# Shaping an antibody interface on a Pedobacter protein

The target is a carboxypeptidase family protein from Pedobacter, possibly a single domain of it: MKKLSIQFLAAVGLMAGLFAFQSAKDGAIQGTVVPAEGASVVMAISGRDTVRAEINTGAFMLSKVKPGTYTVWFKGIAPYKDTSVEAVAVVEGSTTDVGAVKLLQ

The starting binder is an antibody Fv: VH: EVQLVESGGGLVQPGRSLRLSCAASGFDIDLYEIHWVRQAPGKGLEWVSGIFAMTGKTGYADSVKGRFTISRDNAKNSLYLQMNSLRAEDTALYYCAKVLISGGRDTGAMDVWGQGTMVTVSS VL: DIQMTQSPSSVSASVGDRVTITCRATQGVGDYLAWYQQKPGKAPKLLIYAADNLESGVPSRFSGSGSGTDFTLTISSLQPEDFATYYCQQSYTDTWTFGGGTKVEIK

The two are predicted to dock like this:
Amino acid sequence: MKKLSIQFLAAVGLMAGLFAFQSAKDGAIQGTVVPAEGASVVMAISGRDTVRAEINTGAFMLSKVKPGTYTVWFKGIAPYKDTSVEAVAVVEGSTTDVGAVKLLQ
Amino acid sequence: EVQLVESGGGLVQPGRSLRLSCAASGFDIDLYEIHWVRQAPGKGLEWVSGIFAMTGKTGYADSVKGRFTISRDNAKNSLYLQMNSLRAEDTALYYCAKVLISGGRDTGAMDVWGQGTMVTVSS
Amino acid sequence: DIQMTQSPSSVSASVGDRVTITCRATQGVGDYLAWYQQKPGKAPKLLIYAADNLESGVPSRFSGSGSGTDFTLTISSLQPEDFATYYCQQSYTDTWTFGGGTKVEIK
């Protein structure tokens, strides 16, 4: 019981810390790639606005994303090709989940 | 180690063409904005052209628009500048430069520069 | 296009002096403002990005400030190796522009 409570408090503290430094106007994008090791970088692009992150163990989070409509690109690791998800809407205060993105060969 | 190396400069007559190359190493060129910046002898820096990460959207300075074409070849990890209808005022040292990403964001600032390749346009 | 005006065009200063260089844009560029140092025969070196962020490896005597249209590069205590030309650059629009440069000479 102590172990679970400590992990919960640490997670809440971390999320509260992130929220305290995050713009109230920003959103986020999250998801996974399939297979988990098939892409190295995710990048959300809307005009000149770009946000990127490394993909670790198949999961990703793009944080502090300005509201707007994005194309989300995945840099494939051979034999997987680059993949995109179009028309990803980001609204302030929300996390948009693109789900599991199937990478193509 | 991140590196950019320009080549293809030389002496050419007005009205002729040159193609500059910029070979990237230590990073995948399609993941970053890469730009050409030139400097005429004894003069300041002038932005010429750029290509955006992934999408490949391009931009040009008014002074070169319609004459210069930026492109990249992801398989060769290289950036190119095709320069047509060259003029004396295009005489400059041409740099390629990579845009810095900080906190996952495109900063619009160029953190890695090549050594430059000299283009001289003279009769 | 956004024009970038640097002042002064040159400055002569002694080692240890505080040097201030200004850059003014003809329209707001937010914080899409960078500062570069260039020594003779060398490629430009990034000093400051996003108006006030110090690039890795740049000495802390360099600082940037400002937003919108008016920006400042400050060298708090000029060193002999700071003799160079300094440029500001905006990346707010699709067409990027540099300031005309400021030559810093050691008196």
């Amino acid at each position: 019981m102590k172990k679970l409570s400590i992990q919960f408090l640490a997670a809440v503290g971390l999320m509260a810390g992130l929220f305290a430094f995050q713009s109230a106007k920003d959103g986020a994008i999250q998801g996974t790639v399939v297979p988990a090791e098939g892409a190295s970088v995710v990048m959300a692009i809307s005009g000149r606005d770009t946000v990127r992150a490394e993909i670790n163990t198949g999961a990703f989070m793009l944080s502090k994303v300005k509201p707007g409509t994005y194309t989300v690109w995945f840099k494939g690791i051979a034999p997987y090709k680059d993949t995109s998800v179009e028309a990803v809407a980001v609204v302030e205060g929300s996390t948009t989940d693109v789900g599991a993105v199937k990478l193509l060969q | 180690e991140v590196q950019l190396v320009e080549s293809g400069g030389g002496l050419v007559q007005p009205g002729r063409s040159l193609r500059l190359s910029c070979a990237a190493s230590g990073f995948d060129i399609d993941l970053y904005e890469i730009h050409w910046v030139r400097q005429a002898p004894g003069k300041g820096l002038e932005w010429v052209s750029g290509i955006f990460a992934m999408t490949g959207k391009t931009g040009y300075a008014d002074s070169v628009k319609g004459r210069f074409t930026i492109s990249r070849d992801n398989a060769k990890n290289s950036l190119y500048l095709q320069m047509n209808s060259l003029r004396a005022e295009d005489t400059a040292l041409y740099y390629c430069a990579k845009v810095l990403i900080s906190g996952g964001r495109d900063t619009g600032a160029m953190d890695v520069w090549g050594q430059g390749t000299m283009v001289t346009v003279s009769s | 296009d956004i024009q970038m005006t640097q002042s002064p065009s040159s400055v002569s200063a002694s080692v240890g002096d505080r040097v201030t260089i200004t850059c003014r844009a003809t329209q707001g560029v937010g914080d899409y403002l960078a500062w570069y140092q260039q020594k003779p025969g060398k490629a430009p070196k990034l000093l400051i990005y996003a108006a006030d962020n110090l690039e890795s490896g740049v000495p802390s005597r360099f600082s940037g400030s400002g937003s919108g249209t008016d920006f400042t590069l400050t060298i708090s205590s000029l060193q002999p190796e700071d003799f160079a030309t300094y440029y500001c650059q905006q990346s707010y629009t699709d067409t990027w522009t540099f300031g005309g440069g400021t030559k810093v000479e050691i008196k």

The site lies mostly on target strands, with hydrophobic V41, M43 and W73 alongside charged R52 and K75. Loops contribute R48, K64 and D82. All structures and binding effects here are predictions from computed interfaces, not measurements.

Numbering is sequential along each chain, and residues without a heavy-chain or light-chain label belong to the target. Each round makes swaps in the incumbent, the best design so far.

## The rim and the W73 patch

How do heavy-chain D28→W and light-chain T93→D, at positions that graze K75 and R48 respectively, alter the interaction? It is predicted to diminish, so the starting design stays. Neither new side chain can be placed reliably, leaving the cause unclear.

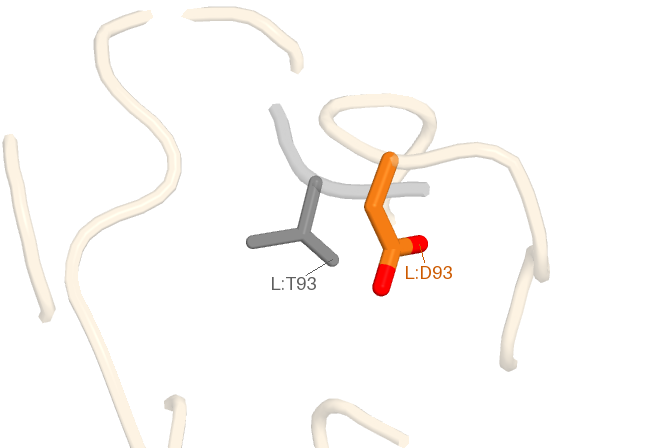
Light-chain T93→D has no target residue near enough to draw; close-ups show old side chains in gray, new ones in orange and target residues in blue. Dashes in these pictures mark polar contacts in a single prediction; only those that persist from model to model count as bonds in the text.

Heavy-chain T55 brushes I45 and W73, heavy-chain I101 rests on R52, and light-chain Y92 skims R48. Would heavy-chain T55→S and I101→V with light-chain Y92→G hurt binding? No, they are predicted to help, and all three carry forward. The valine still meets R52, the serine grazes W73, and the glycine has no lasting contact. Heavy-chain D106 gains packing against T50, so smaller side chains may collectively let the loops settle.

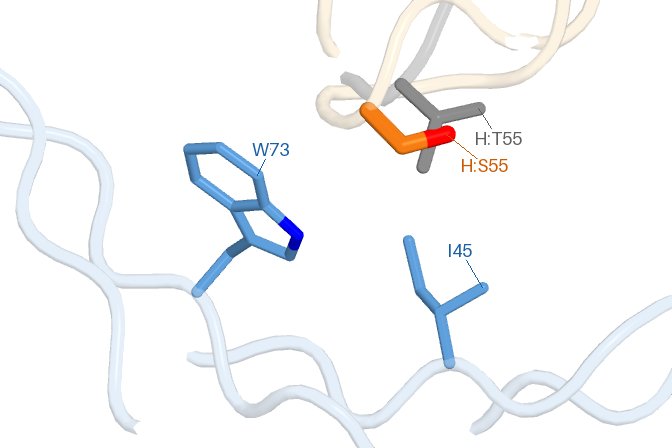
Heavy-chain T55→S with target I45 and W73.

Is binding enhanced by heavy-chain M54→L and S55→T, where the methionine lies against M43, W73, K75 and D82 and the serine grazes W73? No, predicted binding falls, and the incumbent stays. Leucine reaches only M43 and W73, while threonine brushes I45. The light chain gains contact with R48, but heavy-chain R105 loses its hydrogen bond to the S63 backbone. Either swap could be responsible.

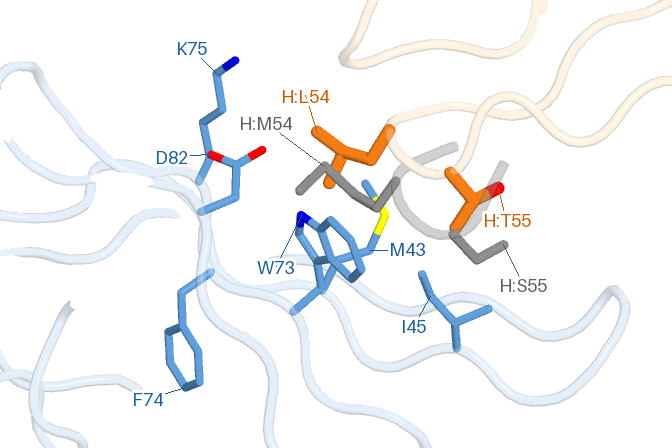
Heavy-chain M54→L and S55→T with target M43, I45, W73, K75 and D82.

Heavy-chain L31 sits against V41 and K75, heavy-chain F52 meets G47 and R48, and light-chain S91 just reaches R48. What do heavy-chain L31→A and F52→W with light-chain S91→G do to the interaction? They weaken it in the model and are dropped. Alanine keeps a backbone hydrogen bond to R52 but gives up the leucine's packing, and tryptophan meets only R48. The glycine's new backbone hydrogen bond to R48 may be too little compensation.

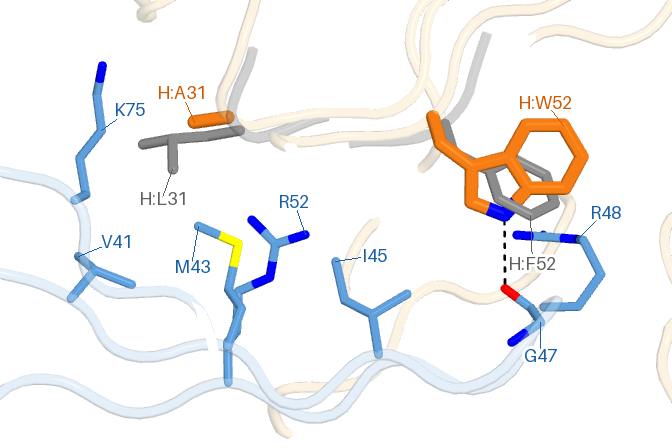
Heavy-chain F52→W and L31→A with target V41, G47, R48, R52 and K75.

Would heavy-chain S55→A, at the edge of W73, hurt binding? No real effect is predicted, and serine stays. Alanine settles against W73 as the pose shifts, suggesting that the hydroxyl is dispensable.

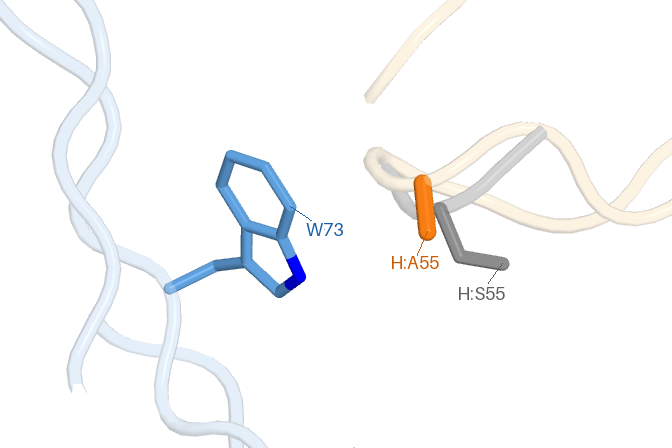
Heavy-chain S55→A with target W73, the old binder overlaid on the new pose.

## Charged residues and their neighbors

Heavy-chain E33 forms a salt bridge with R48, while light-chain Y32 brushes D49 and K66. Is binding enhanced by heavy-chain E33→D and light-chain Y32→F? Yes, the prediction improves, and both are kept. The shorter aspartate only grazes R48, but phenylalanine now lies against it. R48 also gains a hydrogen bond from the light-chain S91 backbone and a salt bridge from heavy-chain D106, which gives up bonds to T50 and R52. This regrouping around R48 may explain the gain.

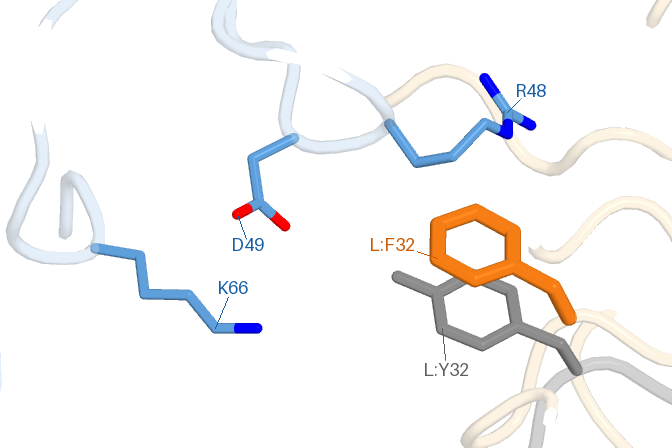
Light-chain Y32→F with target R48, D49 and K66.

How does heavy-chain D30→W, replacing an aspartate that pairs with K75 near the like-charged D82, alter the interaction? It is predicted to diminish sharply, so aspartate stays. The tryptophan has no dependable placement. The salt bridge probably outweighs any repulsion from D82, though added bulk could also be to blame.

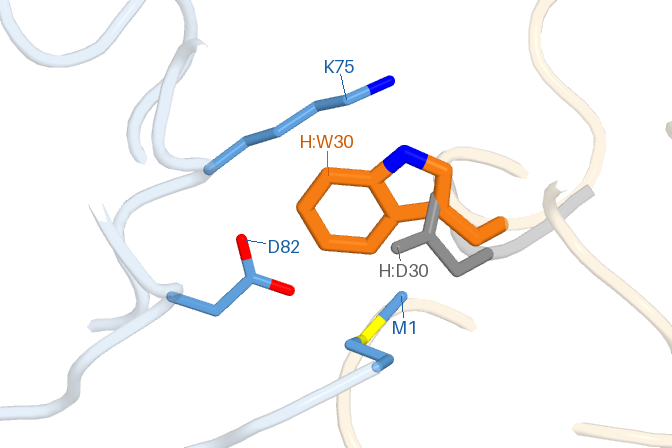
Heavy-chain D30→W with target M1, K75 and D82.

Would light-chain E55→Q, at a position with no consistent target contact, hurt binding? No, it is expected to help, and it joins the incumbent. Glutamine makes no lasting contact either. The swap removes a negative charge, but the contacts do not explain the benefit.

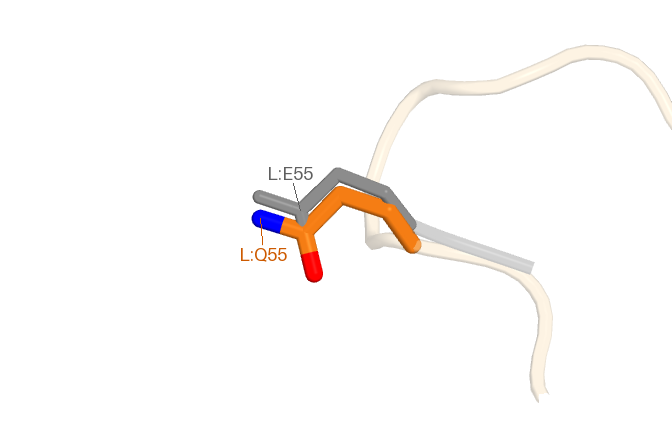
Light-chain E55→Q, with no target residue close enough to draw.

In the incumbent's model, heavy-chain D106 holds T50 and again pairs with R52, while heavy-chain G108 skims R48. Is binding enhanced by heavy-chain D106→E and G108→L? No, predicted binding drops steeply, and both are discarded. Glutamate keeps the salt bridge but loses the backbone hydrogen bond to T50. Leucine meets R48 while light-chain F32 loses it, which suggests crowding.

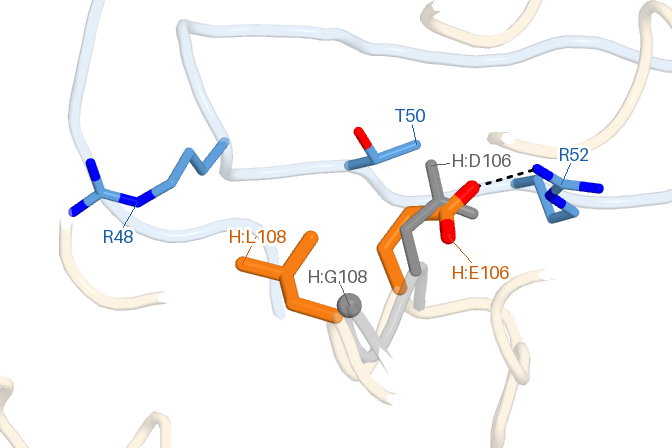
Heavy-chain D106→E and G108→L with target R48, T50 and R52.

Heavy-chain S55 now rests on W73, and light-chain G30 has no regular target partner. How do heavy-chain S55→T and light-chain G30→S change the interaction? It weakens in the model, and the incumbent holds. Contacts at both positions are unchanged, but heavy-chain A53 leaves M43 and heavy-chain M54 leaves D82. Threonine's extra methyl may nudge the loop.

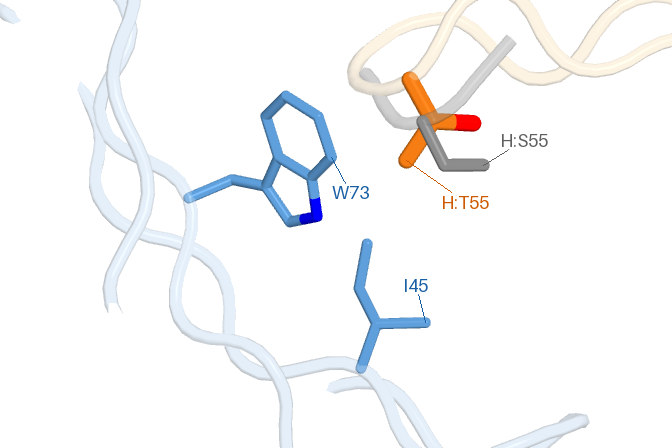
Heavy-chain S55→T with target I45 and W73.

## Around R48 and across the strands

Would light-chain W96→F, shrinking a ring that only brushes R48, hurt binding? No, it is predicted to help, and it carries forward. Phenylalanine lies against R48, so the smaller ring seems to fit the arginine better.

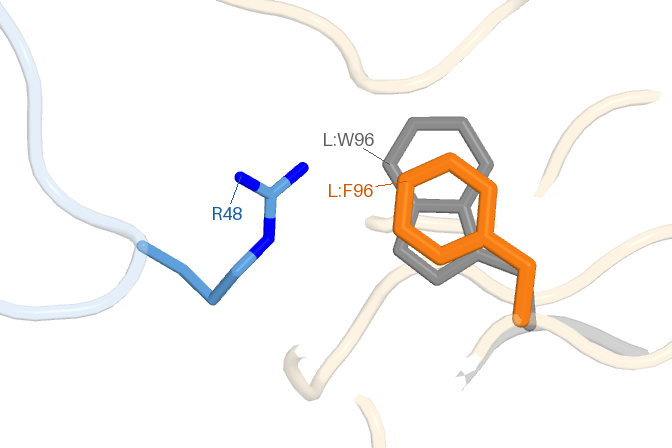
Light-chain W96→F with target R48.

Heavy-chain V101 rests on R52, and the light-chain S91 backbone hydrogen-bonds to R48. Is binding enhanced by heavy-chain V101→W and light-chain S91→D? No, it is predicted to be far weaker, and neither is kept. Tryptophan spreads across M43, T50, V51 and R52, and aspartate adds a salt bridge to R48. Yet light-chain F32 and F96 both lose R48, and their packing may be worth more than the additions.

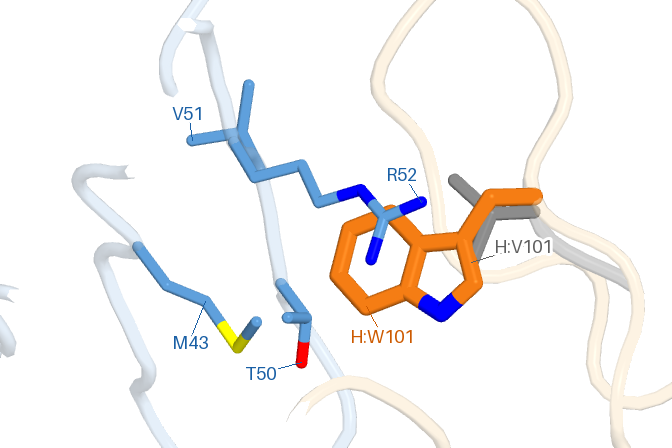
Heavy-chain V101→W with target M43, T50, V51 and R52.

Heavy-chain L31 meets V41 and K75, heavy-chain S55 meets W73, and light-chain F32 meets R48. How do heavy-chain L31→I and S55→T with light-chain F32→Y alter the interaction? It is greatly diminished in the model, so the incumbent stays. Those contacts survive, and tyrosine adds a hydrogen bond to D49. However, heavy-chain D30 loses its K75 salt bridge and heavy-chain A53 leaves M43. Isoleucine and threonine branch close to the backbone, which may disturb their neighbors.

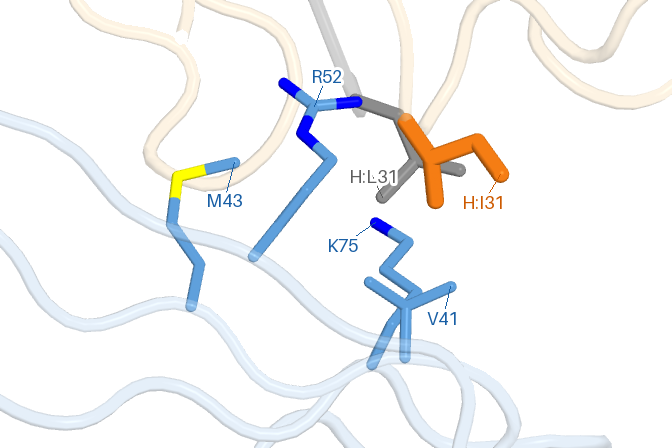
Heavy-chain L31→I with target V41, M43, R52 and K75.

Would heavy-chain V99→T and light-chain A51→I, both at positions without stable target contact, hurt binding? No, they are predicted to help, and both enter the incumbent. Neither new residue engages the target, but heavy-chain D33 gains a salt bridge with R48, perhaps through an indirect adjustment of the loops.

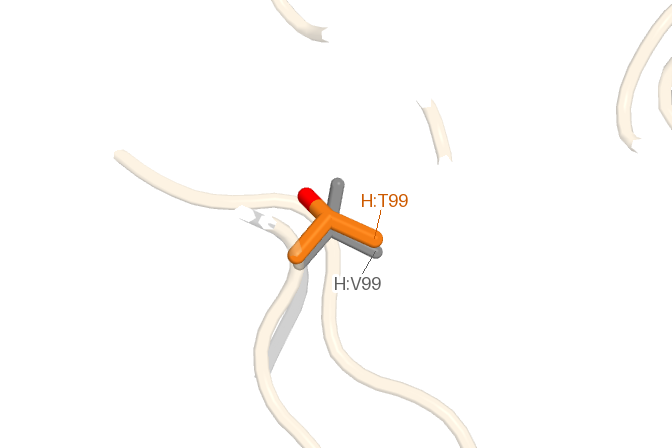
Heavy-chain V99→T, with no target residue near enough to show.

Heavy-chain G108 grazes R48, which also bonds to the light-chain S91 backbone. Is binding enhanced by heavy-chain G108→Y and light-chain S91→A? No, predicted binding declines, and both are dropped. Alanine keeps the backbone bond, tyrosine lies against R48 and hydrogen-bonds to its backbone, and light-chain D94 pairs with its charge. But R48 loses its salt bridges to heavy-chain D33 and D106 and its packing with light-chain F96. The large ring may displace better partners.

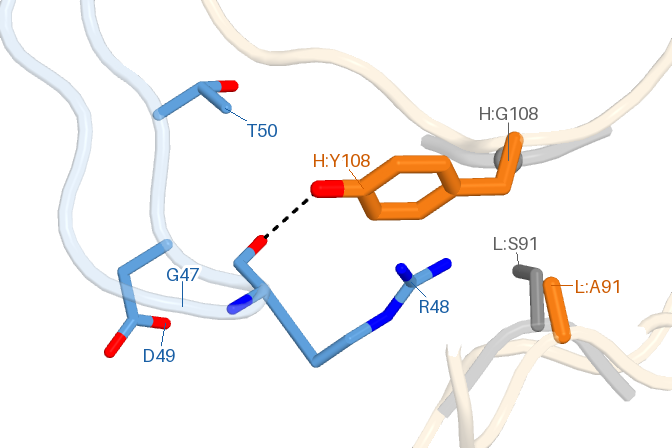
Heavy-chain G108→Y and light-chain S91→A with target G47, R48, D49 and T50.

How do light-chain G92→F and F96→Y alter the interaction, given that the glycine skims R48 and the existing ring presses against it? Predicted binding weakens, and the incumbent stands. The new phenylalanine hardly reaches R48, while tyrosine replaces packing with a hydrogen bond, possibly a poor trade.

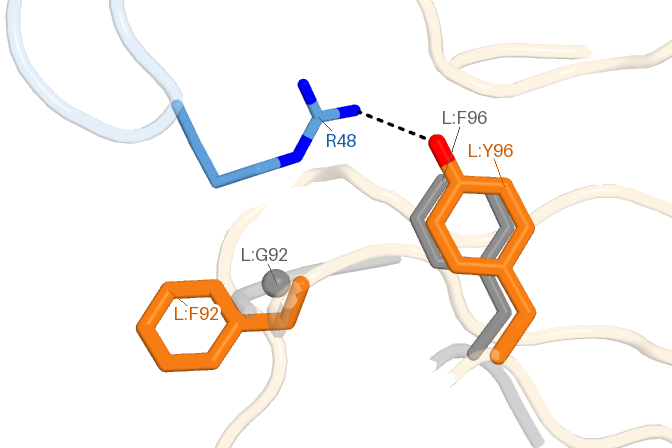
Light-chain F96→Y and G92→F with target R48.

Heavy-chain M54 spans M43, W73, K75 and D82, while light-chain T95 has no lasting target contact. Would heavy-chain M54→L and light-chain T95→V hurt binding? No real effect is predicted, and the incumbent is retained. Leucine loses only D82, and valine stays unengaged. This hints that heavy-chain S55→T was the costlier swap when it accompanied this leucine earlier.

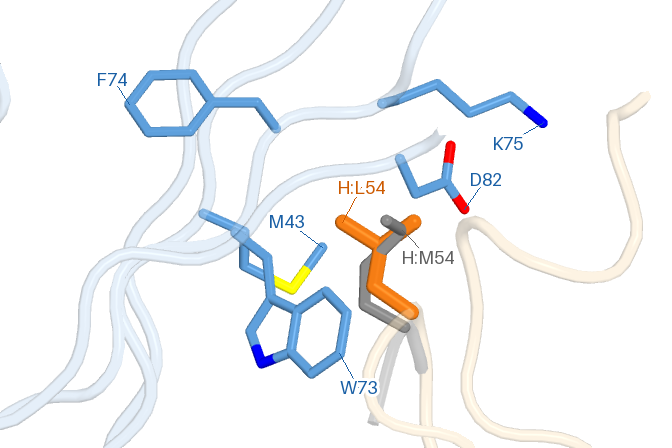
Heavy-chain M54→L with target M43, W73, K75 and D82.

## The whole interface

The best design carries heavy-chain E33→D, T55→S, V99→T and I101→V, plus light-chain Y32→F, A51→I, E55→Q, Y92→G and W96→F. It is predicted to bind far better than the start, with a confidently modelled interface.

Its sequence is: VH: EVQLVESGGGLVQPGRSLRLSCAASGFDIDLYDIHWVRQAPGKGLEWVSGIFAMSGKTGYADSVKGRFTISRDNAKNSLYLQMNSLRAEDTALYYCAKTLVSGGRDTGAMDVWGQGTMVTVSS VL: DIQMTQSPSSVSASVGDRVTITCRATQGVGDFLAWYQQKPGKAPKLLIYAIDNLQSGVPSRFSGSGSGTDFTLTISSLQPEDFATYYCQQSGTDTFTFGGGTKVEIK

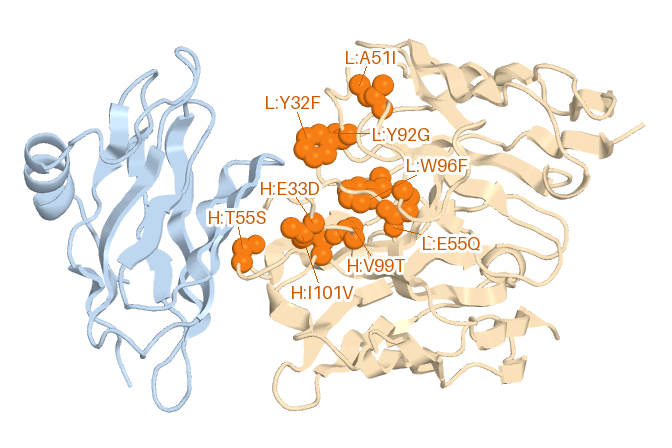
The final complex, with the target pale blue, the binder pale orange and side chains that differ from the start as orange spheres.

At R48, the predictions favor nonpolar rings together with acids: light-chain F32 and F96 for packing, heavy-chain D33 and D106 for salt bridges, and the light-chain S91 backbone for hydrogen bonding. Along T50 to R52, the favored design uses compact heavy-chain V101 and backbone bonds from heavy-chain L31, G104 and D106, while heavy-chain R105 reaches the S63 and K64 backbone.

Across the hydrophobic patch, the predictions favor heavy-chain L31 on V41, heavy-chain A53 on M43, methionine or probably leucine at heavy-chain 54, and serine or alanine at heavy-chain 55. Beside them, heavy-chain D30 supplies an acid for K75.

They disfavor tryptophan at heavy-chain 30. With less certainty, because the swaps came in groups, they also disfavor threonine at heavy-chain 55, bulk at heavy-chain 101 and 108, and tyrosine at light-chain 32 and 96. Above all, they favor preserving the ring packing around R48, since every round that trades it for new contacts lowers predicted binding.